# Mutating a minibinder against acylphosphatase

The starting design is a helical minibinder of 91 residues that sets three helices against an acylphosphatase from Pseudomonadota. All structures and binding changes here are computed, not measured in a laboratory.

Target sequence: MSRVTLHLVIHGRVQGVFFRESMRQQAVQLNIHGWTQNRDDGTVEAVIQGSAESVSKLLEWAQHGPPLAKVTRIDQDAASGDWLTFEIRPSSA

Starting design: MSGIERVLEKVEEWARELEGKSLREKREIARRKLAEAFGPDLARLAEEVRRRGEEALRRYKGNPGVAAVLAILFDVVLDHPAFREEVERRR

Structure prediction before any mutation:
Amino acid sequence: MSRVTLHLVIHGRVQGVFFRESMRQQAVQLNIHGWTQNRDDGTVEAVIQGSAESVSKLLEWAQHGPPLAKVTRIDQDAASGDWLTFEIRPSSA
Amino acid sequence: MSGIERVLEKVEEWARELEGKSLREKREIARRKLAEAFGPDLARLAEEVRRRGEEALRRYKGNPGVAAVLAILFDVVLDHPAFREEVERRR
């Protein structure tokens, strides 16, 4: 099985727009594992792991995000690790 | 009545209080309002938001001001410490 793992940093108006939960719902549909988190710099960070096809579809969705979002840039890099679920990591308090 | 419906009853009042504030300030106020209104029920509200939050936001497509406030409230609920502690405990 060929798994792809990407680390993403999503820029724009992306916090406070239900991005993390919307991404989780997309990931569940696509059988993608990993996590997503709001960062203190205003971005949304994620790791997405799955088949090349599923990862490509999730990345395509992330270019737009949920309806209230305005994505301006996504930085992506290859990553590694193993995840059994897709989870929302809480923002640091 | 569901937790999301309880939020909807408050959202117009809370939107007025949030008007003109930064996103950080809106989160701080939302956190306090949600804690006062729900207290120990916040973990259950978080589970409801995960199941029905997107549907609730879609119902308000025609009222983008309310939808924006709801999205912030839901985002804050998902960050609440009681929800985080419950998730860690369920392992």

Binder helix 2 meets target Gln15, while Val49 and Leu57 of helix 3 and Phe74 of helix 4 gather around target Phe18. Helix 4 also lies along target Gly16 and Val17, and its Asp75 and Asp79 form salt bridges with target Arg20. This design is the first running best.

1. V7L/R44E changes binder residues in helices 1 and 3, neither in steady contact with the target. Set against the running best, the variant is a stronger predicted binder, and both mutations are kept. The new side chains also lack steady contacts. Binder Asp75 gains a hydrogen bond to the target's Gly16 backbone but loses its Arg20 salt bridge and Asn38 hydrogen bond. These contacts do not explain the gain.

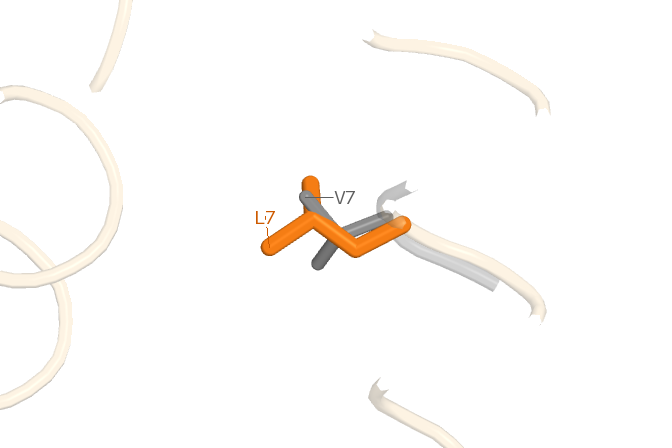
The V7L site, with the old side chain gray and the new one orange; target residues, blue in other close-ups, are too distant to appear. In every panel, a dashed line is a polar contact in that particular model; the description keeps to bonds found in a majority of the models.

2. R16E/A71D alters binder Arg16, which has no steady contact, and Ala71, which rests on target Val17. The pair is predicted to weaken binding greatly and is dropped. Asp71 bonds to the target's Gly16 backbone and Arg20, but the pose shifts and binder Arg27 leaves target Gln15. A charge in this small nonpolar spot may pull the binder out of register.

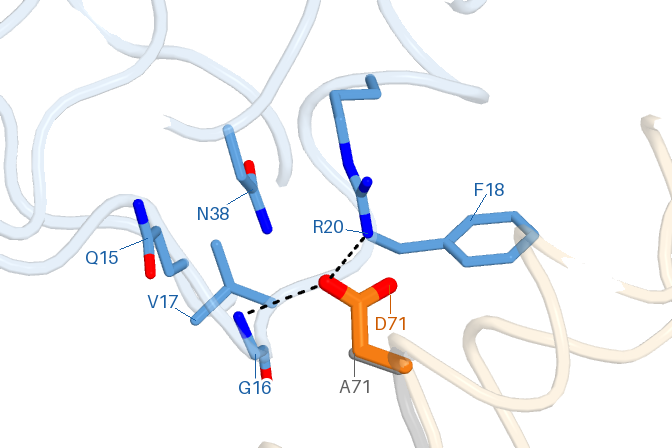
A71D beside target Gln15 to Phe18, Arg20 and Asn38, with the old binder overlaid on the new pose.

3. Here R50W/L57W is examined. In helix 3, Arg50 forms a salt bridge with target Glu21 and contacts target Arg24 and Gln25, while Leu57 touches target Phe18. Predicted binding is sharply diminished, so the running best stands. Trp50 lies against target Arg24 and Trp57 reaches target Phe18, Pro67 and Leu68, but binder Val49 loses Phe18. The bulky rings may disturb that nonpolar cluster.

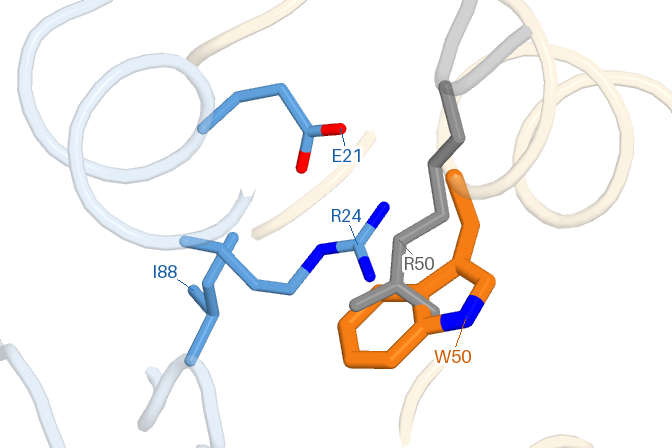
R50W with target Glu21, Arg24 and Ile88.

4. G53F/D79E replaces binder Gly53 in helix 3, which grazes target Phe18, and Asp79, which bonds to target Arg20 and Ser91. Modelled binding afterward is far weaker, and neither mutation is kept. The binder cannot be placed reliably, so its contacts are unknown. Phenylalanine may not fit where glycine sat, or the longer glutamate may misplace its charge.

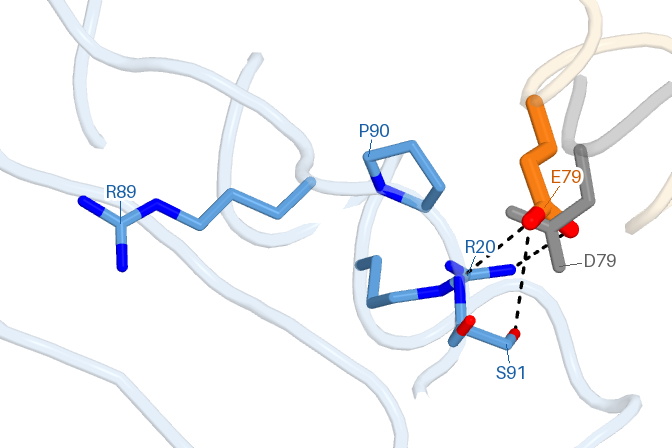
D79E with target Arg20, Arg89, Pro90 and Ser91.

5. R50K/D79A changes two binder residues that form salt bridges, Arg50 with target Glu21 and Asp79 with target Arg20. The computed outlook is strongly negative, and the design is set aside. No dependable pose emerges. Lysine preserves a charge whereas alanine removes one, which makes D79A the likelier cause, although neither mutation is isolated.

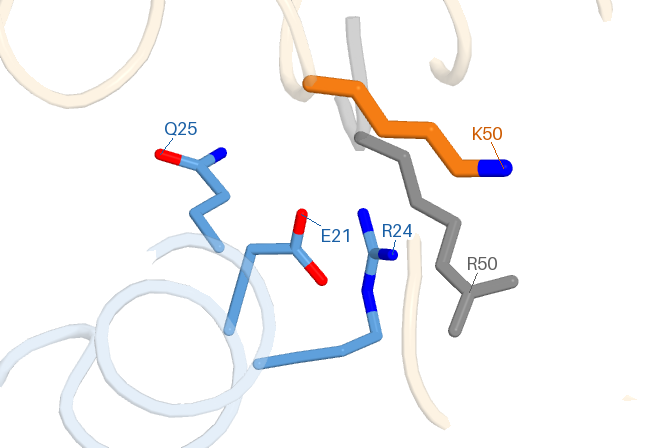
R50K with target Glu21, Arg24 and Gln25.

6. I72V/A82K acts on helix 4, where Ile72 lies against target Gly16 and Ala82 has no steady partner. This variant is predicted to bind more strongly than the running best and replaces it. Val72 still touches Gly16, Lys82 hydrogen-bonds to the backbone of target Ser91 and Ser92, and binder Asp75 regains its links to target Arg20 and Asn38. Lysine may secure the target's tail while the smaller valine lets the helix settle.

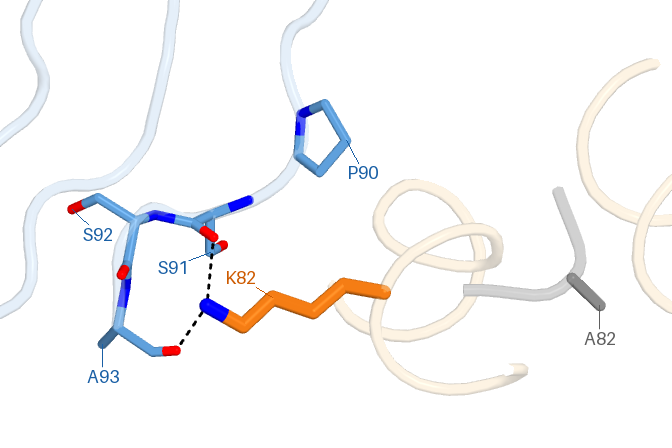
A82K beside target Pro90 to Ala93, with the old binder overlaid on the new pose.

7. V72L/K82V revisits those binder positions, which touch target Gly16 and the tail. The mutations are predicted to weaken binding markedly, so Val72 and Lys82 stay. Leu72 only brushes Gly16, and Val82 makes no steady contact. Valine's side chain cannot donate hydrogen bonds, and leucine's shape may fit the glycine loop less well.

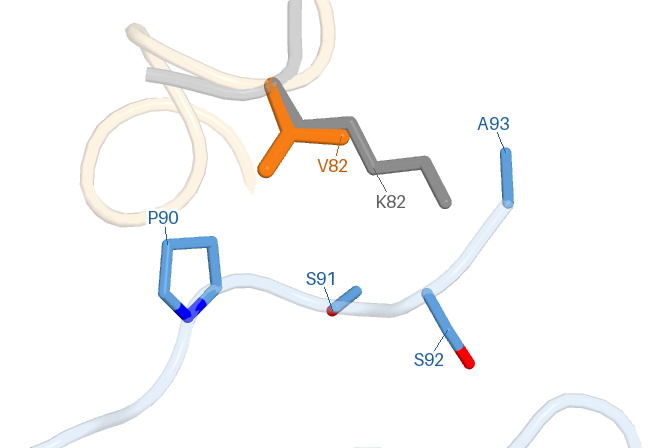
K82V with target Pro90, Ser91, Ser92 and Ala93.

8. Next comes L23S/A71S, at binder residues that lean on target Gln15 and Val17, respectively. Modelled binding is greatly reduced, and the pair is discarded. The prediction yields no trustworthy arrangement of the complex. Replacing two nonpolar side chains with serine plausibly removes packing against this target loop.

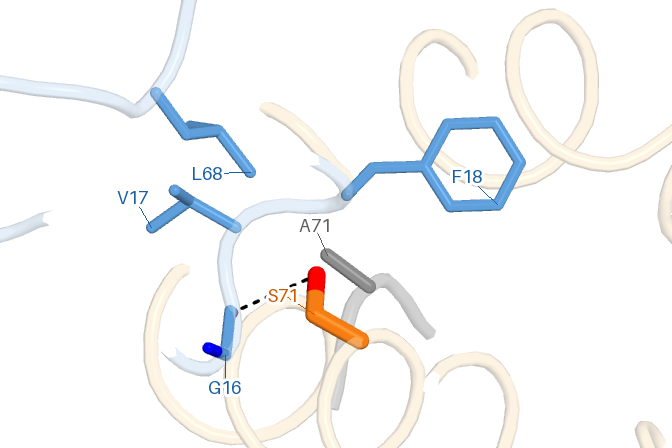
A71S with target Gly16, Val17, Phe18 and Leu68.

9. L57F/F74N changes two binder residues that flank target Phe18. Predicted binding after the change is much weaker, and the running best holds. Both new residues still touch Phe18, but the pose moves, separating binder Val49 from it and binder Arg50 from target Glu21. Polar asparagine is probably a poor substitute for an aromatic ring in this cluster.

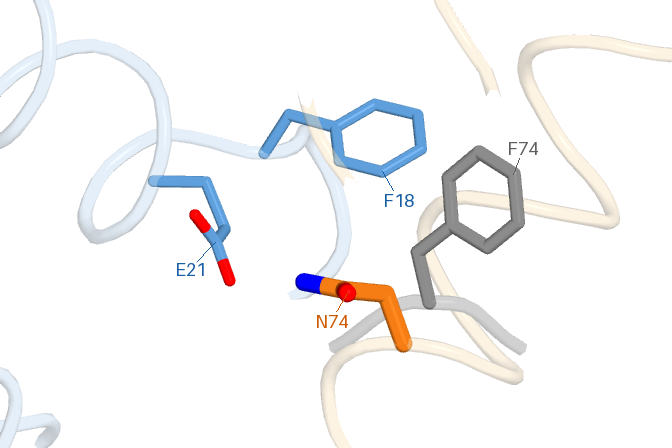
F74N with target Phe18 and Glu21.

10. R27L/A67I replaces Arg27 in helix 2, which hydrogen-bonds to target Gln15, and Ala67 in helix 4, which skims target Leu68. The predicted outlook is very unfavorable, and neither is retained. Leu27 hardly reaches Gln15, Ile67 presses on Leu68, and binder Arg50 loses its backbone hydrogen bond to target Gln25. Added bulk at 67 may nudge the binder, or leucine may suit the polar surroundings of 27 poorly.

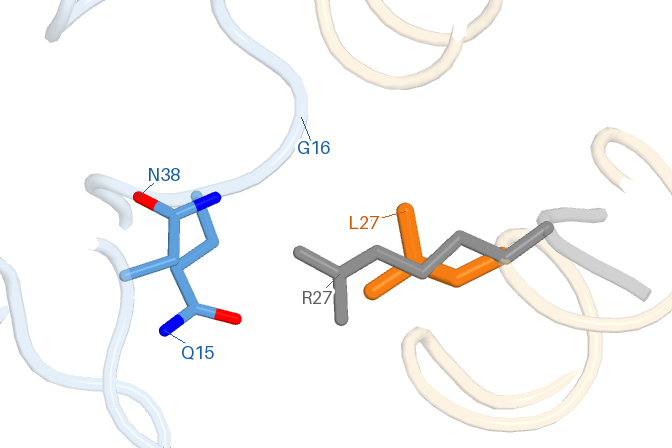
R27L with target Gln15, Gly16 and Asn38.

11. R27Q/A35I changes the same partner of target Gln15, along with Ala35 in helix 2, which has no steady contact. Compared with the running best, the variant is a stronger binder in the model and is carried forward. Gln27 only grazes Gln15 and Ile35 finds no steady partner, but binder Arg24 now hydrogen-bonds to the target's Asp40 backbone, and binder Lys82 meets target Pro90. The benefit may be indirect, and neither mutation can be credited alone.

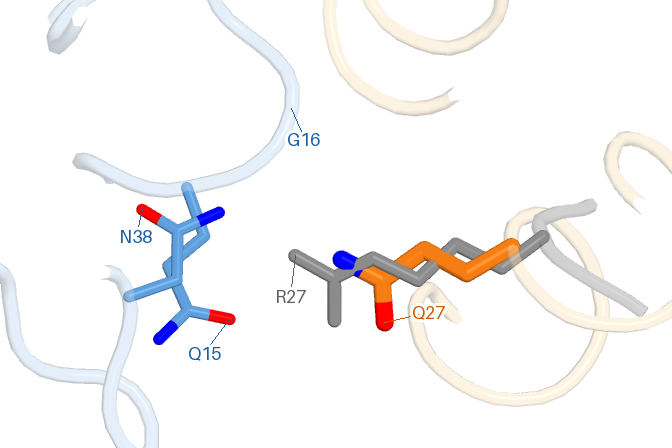
R27Q with target Gln15, Gly16 and Asn38.

12. D79Y/K82V replaces two binder residues that hydrogen-bond to the target's tail, with Asp79 also pairing with target Arg20. The calculation predicts far weaker binding, so both are rejected. No reliable pose is found. Neither replacement is charged, and losing the salt bridge and tail bonds together is a plausible cause.

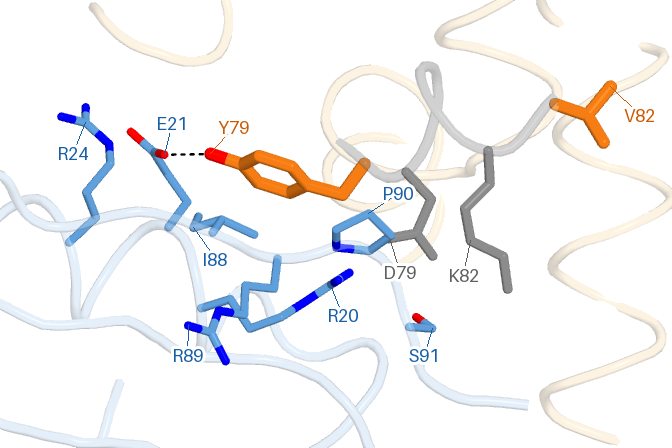
D79Y/K82V with target Arg20, Glu21, Arg24 and Ile88 to Ser91.

13. Consider R50E/L78S, where binder Arg50 lies against target Glu21 and Leu78, in helix 4, against target Phe18. Expected binding falls steeply, and the running best is unchanged. Glu50 puts a negative charge near Glu21, Ser78 scarcely touches Phe18, and some tail contacts disappear. Charge repulsion and lost nonpolar packing could both contribute.

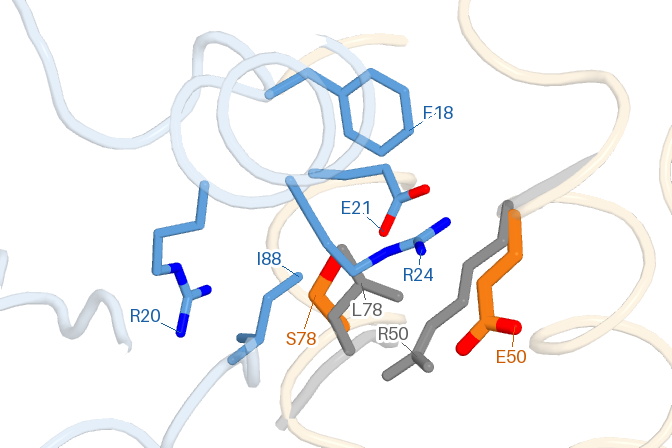
R50E/L78S with target Phe18, Arg20, Glu21, Arg24 and Ile88.

14. L23K/A71Q returns to the binder residues resting on target Gln15 and Val17. Computed binding afterward is much weaker, and the design is dropped. Its placement is too uncertain to read contacts from. As with the serines, polar replacements may serve these packing positions poorly.

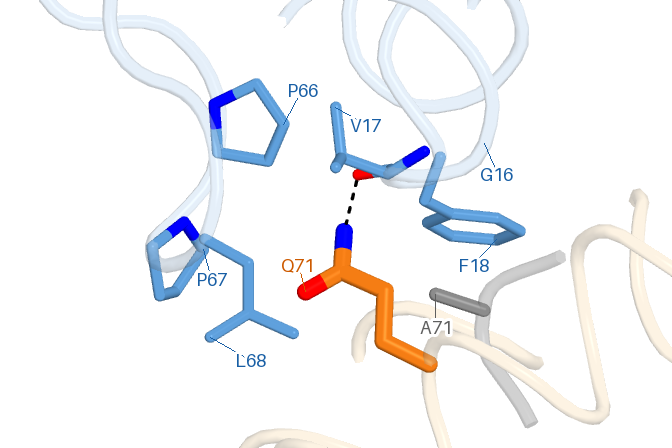
A71Q with target Gly16 to Phe18 and Pro66 to Leu68.

15. Q27R/A71Y changes binder Gln27, lightly touching target Gln15, and Ala71, seated on target Val17. The modelled outlook is strongly negative, so neither is adopted. Arg27 recovers its Gln15 hydrogen bond and Tyr71 spreads over target Val17, Phe18 and Leu68, but hydrogen bonds to target Asp40 and Gln25 vanish. Since earlier running bests carry Arg27, the large tyrosine is the likelier main cause, perhaps acting as a wedge.

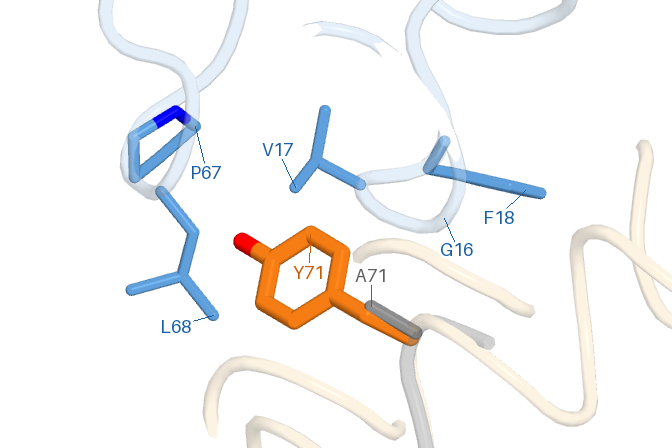
A71Y with target Gly16, Val17, Phe18, Pro67 and Leu68.

16. A68S/L78V alters helix 4, where Ala68 brushes target Gly16 and Leu68, and binder Leu78 contacts target Phe18. Against the running best, this variant is a far weaker predicted binder and is not kept. Ser68 remains marginal and Val78 touches target Phe18 and Glu21, while the binder's aspartates lose hydrogen bonds to target Asn38 and the Ser91 backbone. Serine and valine both favor helices less than the residues they replace, which may unsettle this segment.

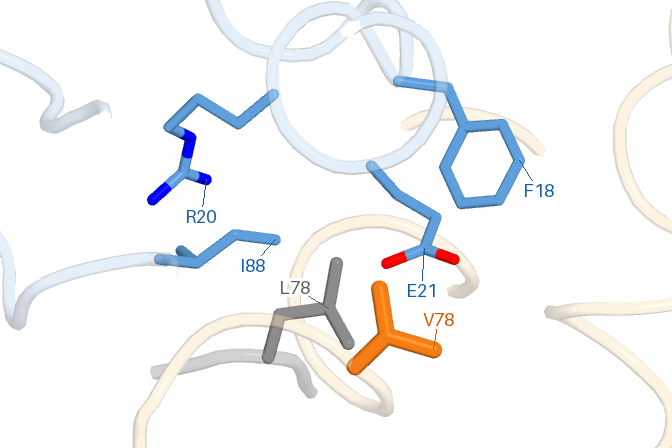
L78V with target Phe18, Arg20, Glu21 and Ile88.

The overall best is design 11, carrying V7L/R27Q/A35I/R44E/I72V/A82K. It is predicted to bind far better than the start, with a confidently modelled interface.

Final design: MSGIERLLEKVEEWARELEGKSLREKQEIARRKLIEAFGPDLAELAEEVRRRGEEALRRYKGNPGVAAVLAVLFDVVLDHPKFREEVERRR

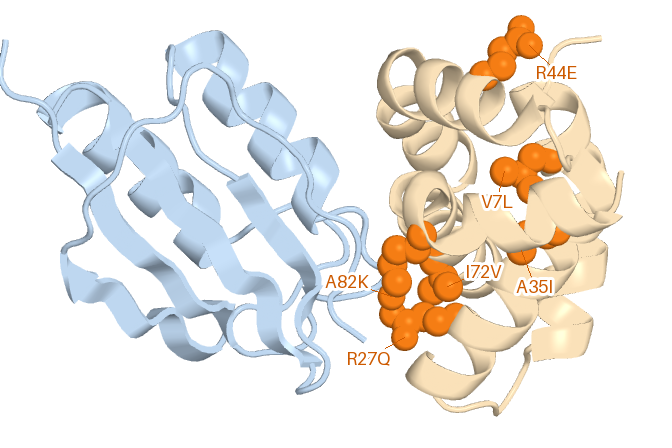
The whole final complex, with the target pale blue, the binder pale orange and side chains that differ from the start as orange spheres.

Against this target, the predictions favor a nonpolar cradle for target Phe18, built from binder Val49, Leu57, Phe74 and Leu78. Along the target's Gln15 to Val17 loop, they favor binder Leu23 and the compact Ala71 and Val72. Binder Asp75 and Asp79 supply negative charge for target Arg20, Lys82 offers a long hydrogen-bond donor to the target's tail, and Arg50 lies beside target Glu21.

Because mutations come in pairs, lessons about single positions remain inferences. Still, the predictions argue against polar or oversized residues around target Phe18, bulk or polarity at binder position 71, an acid at 50, and replacing Asp79 or Lys82. They favor keeping the whole interface seated over adding contacts at one spot.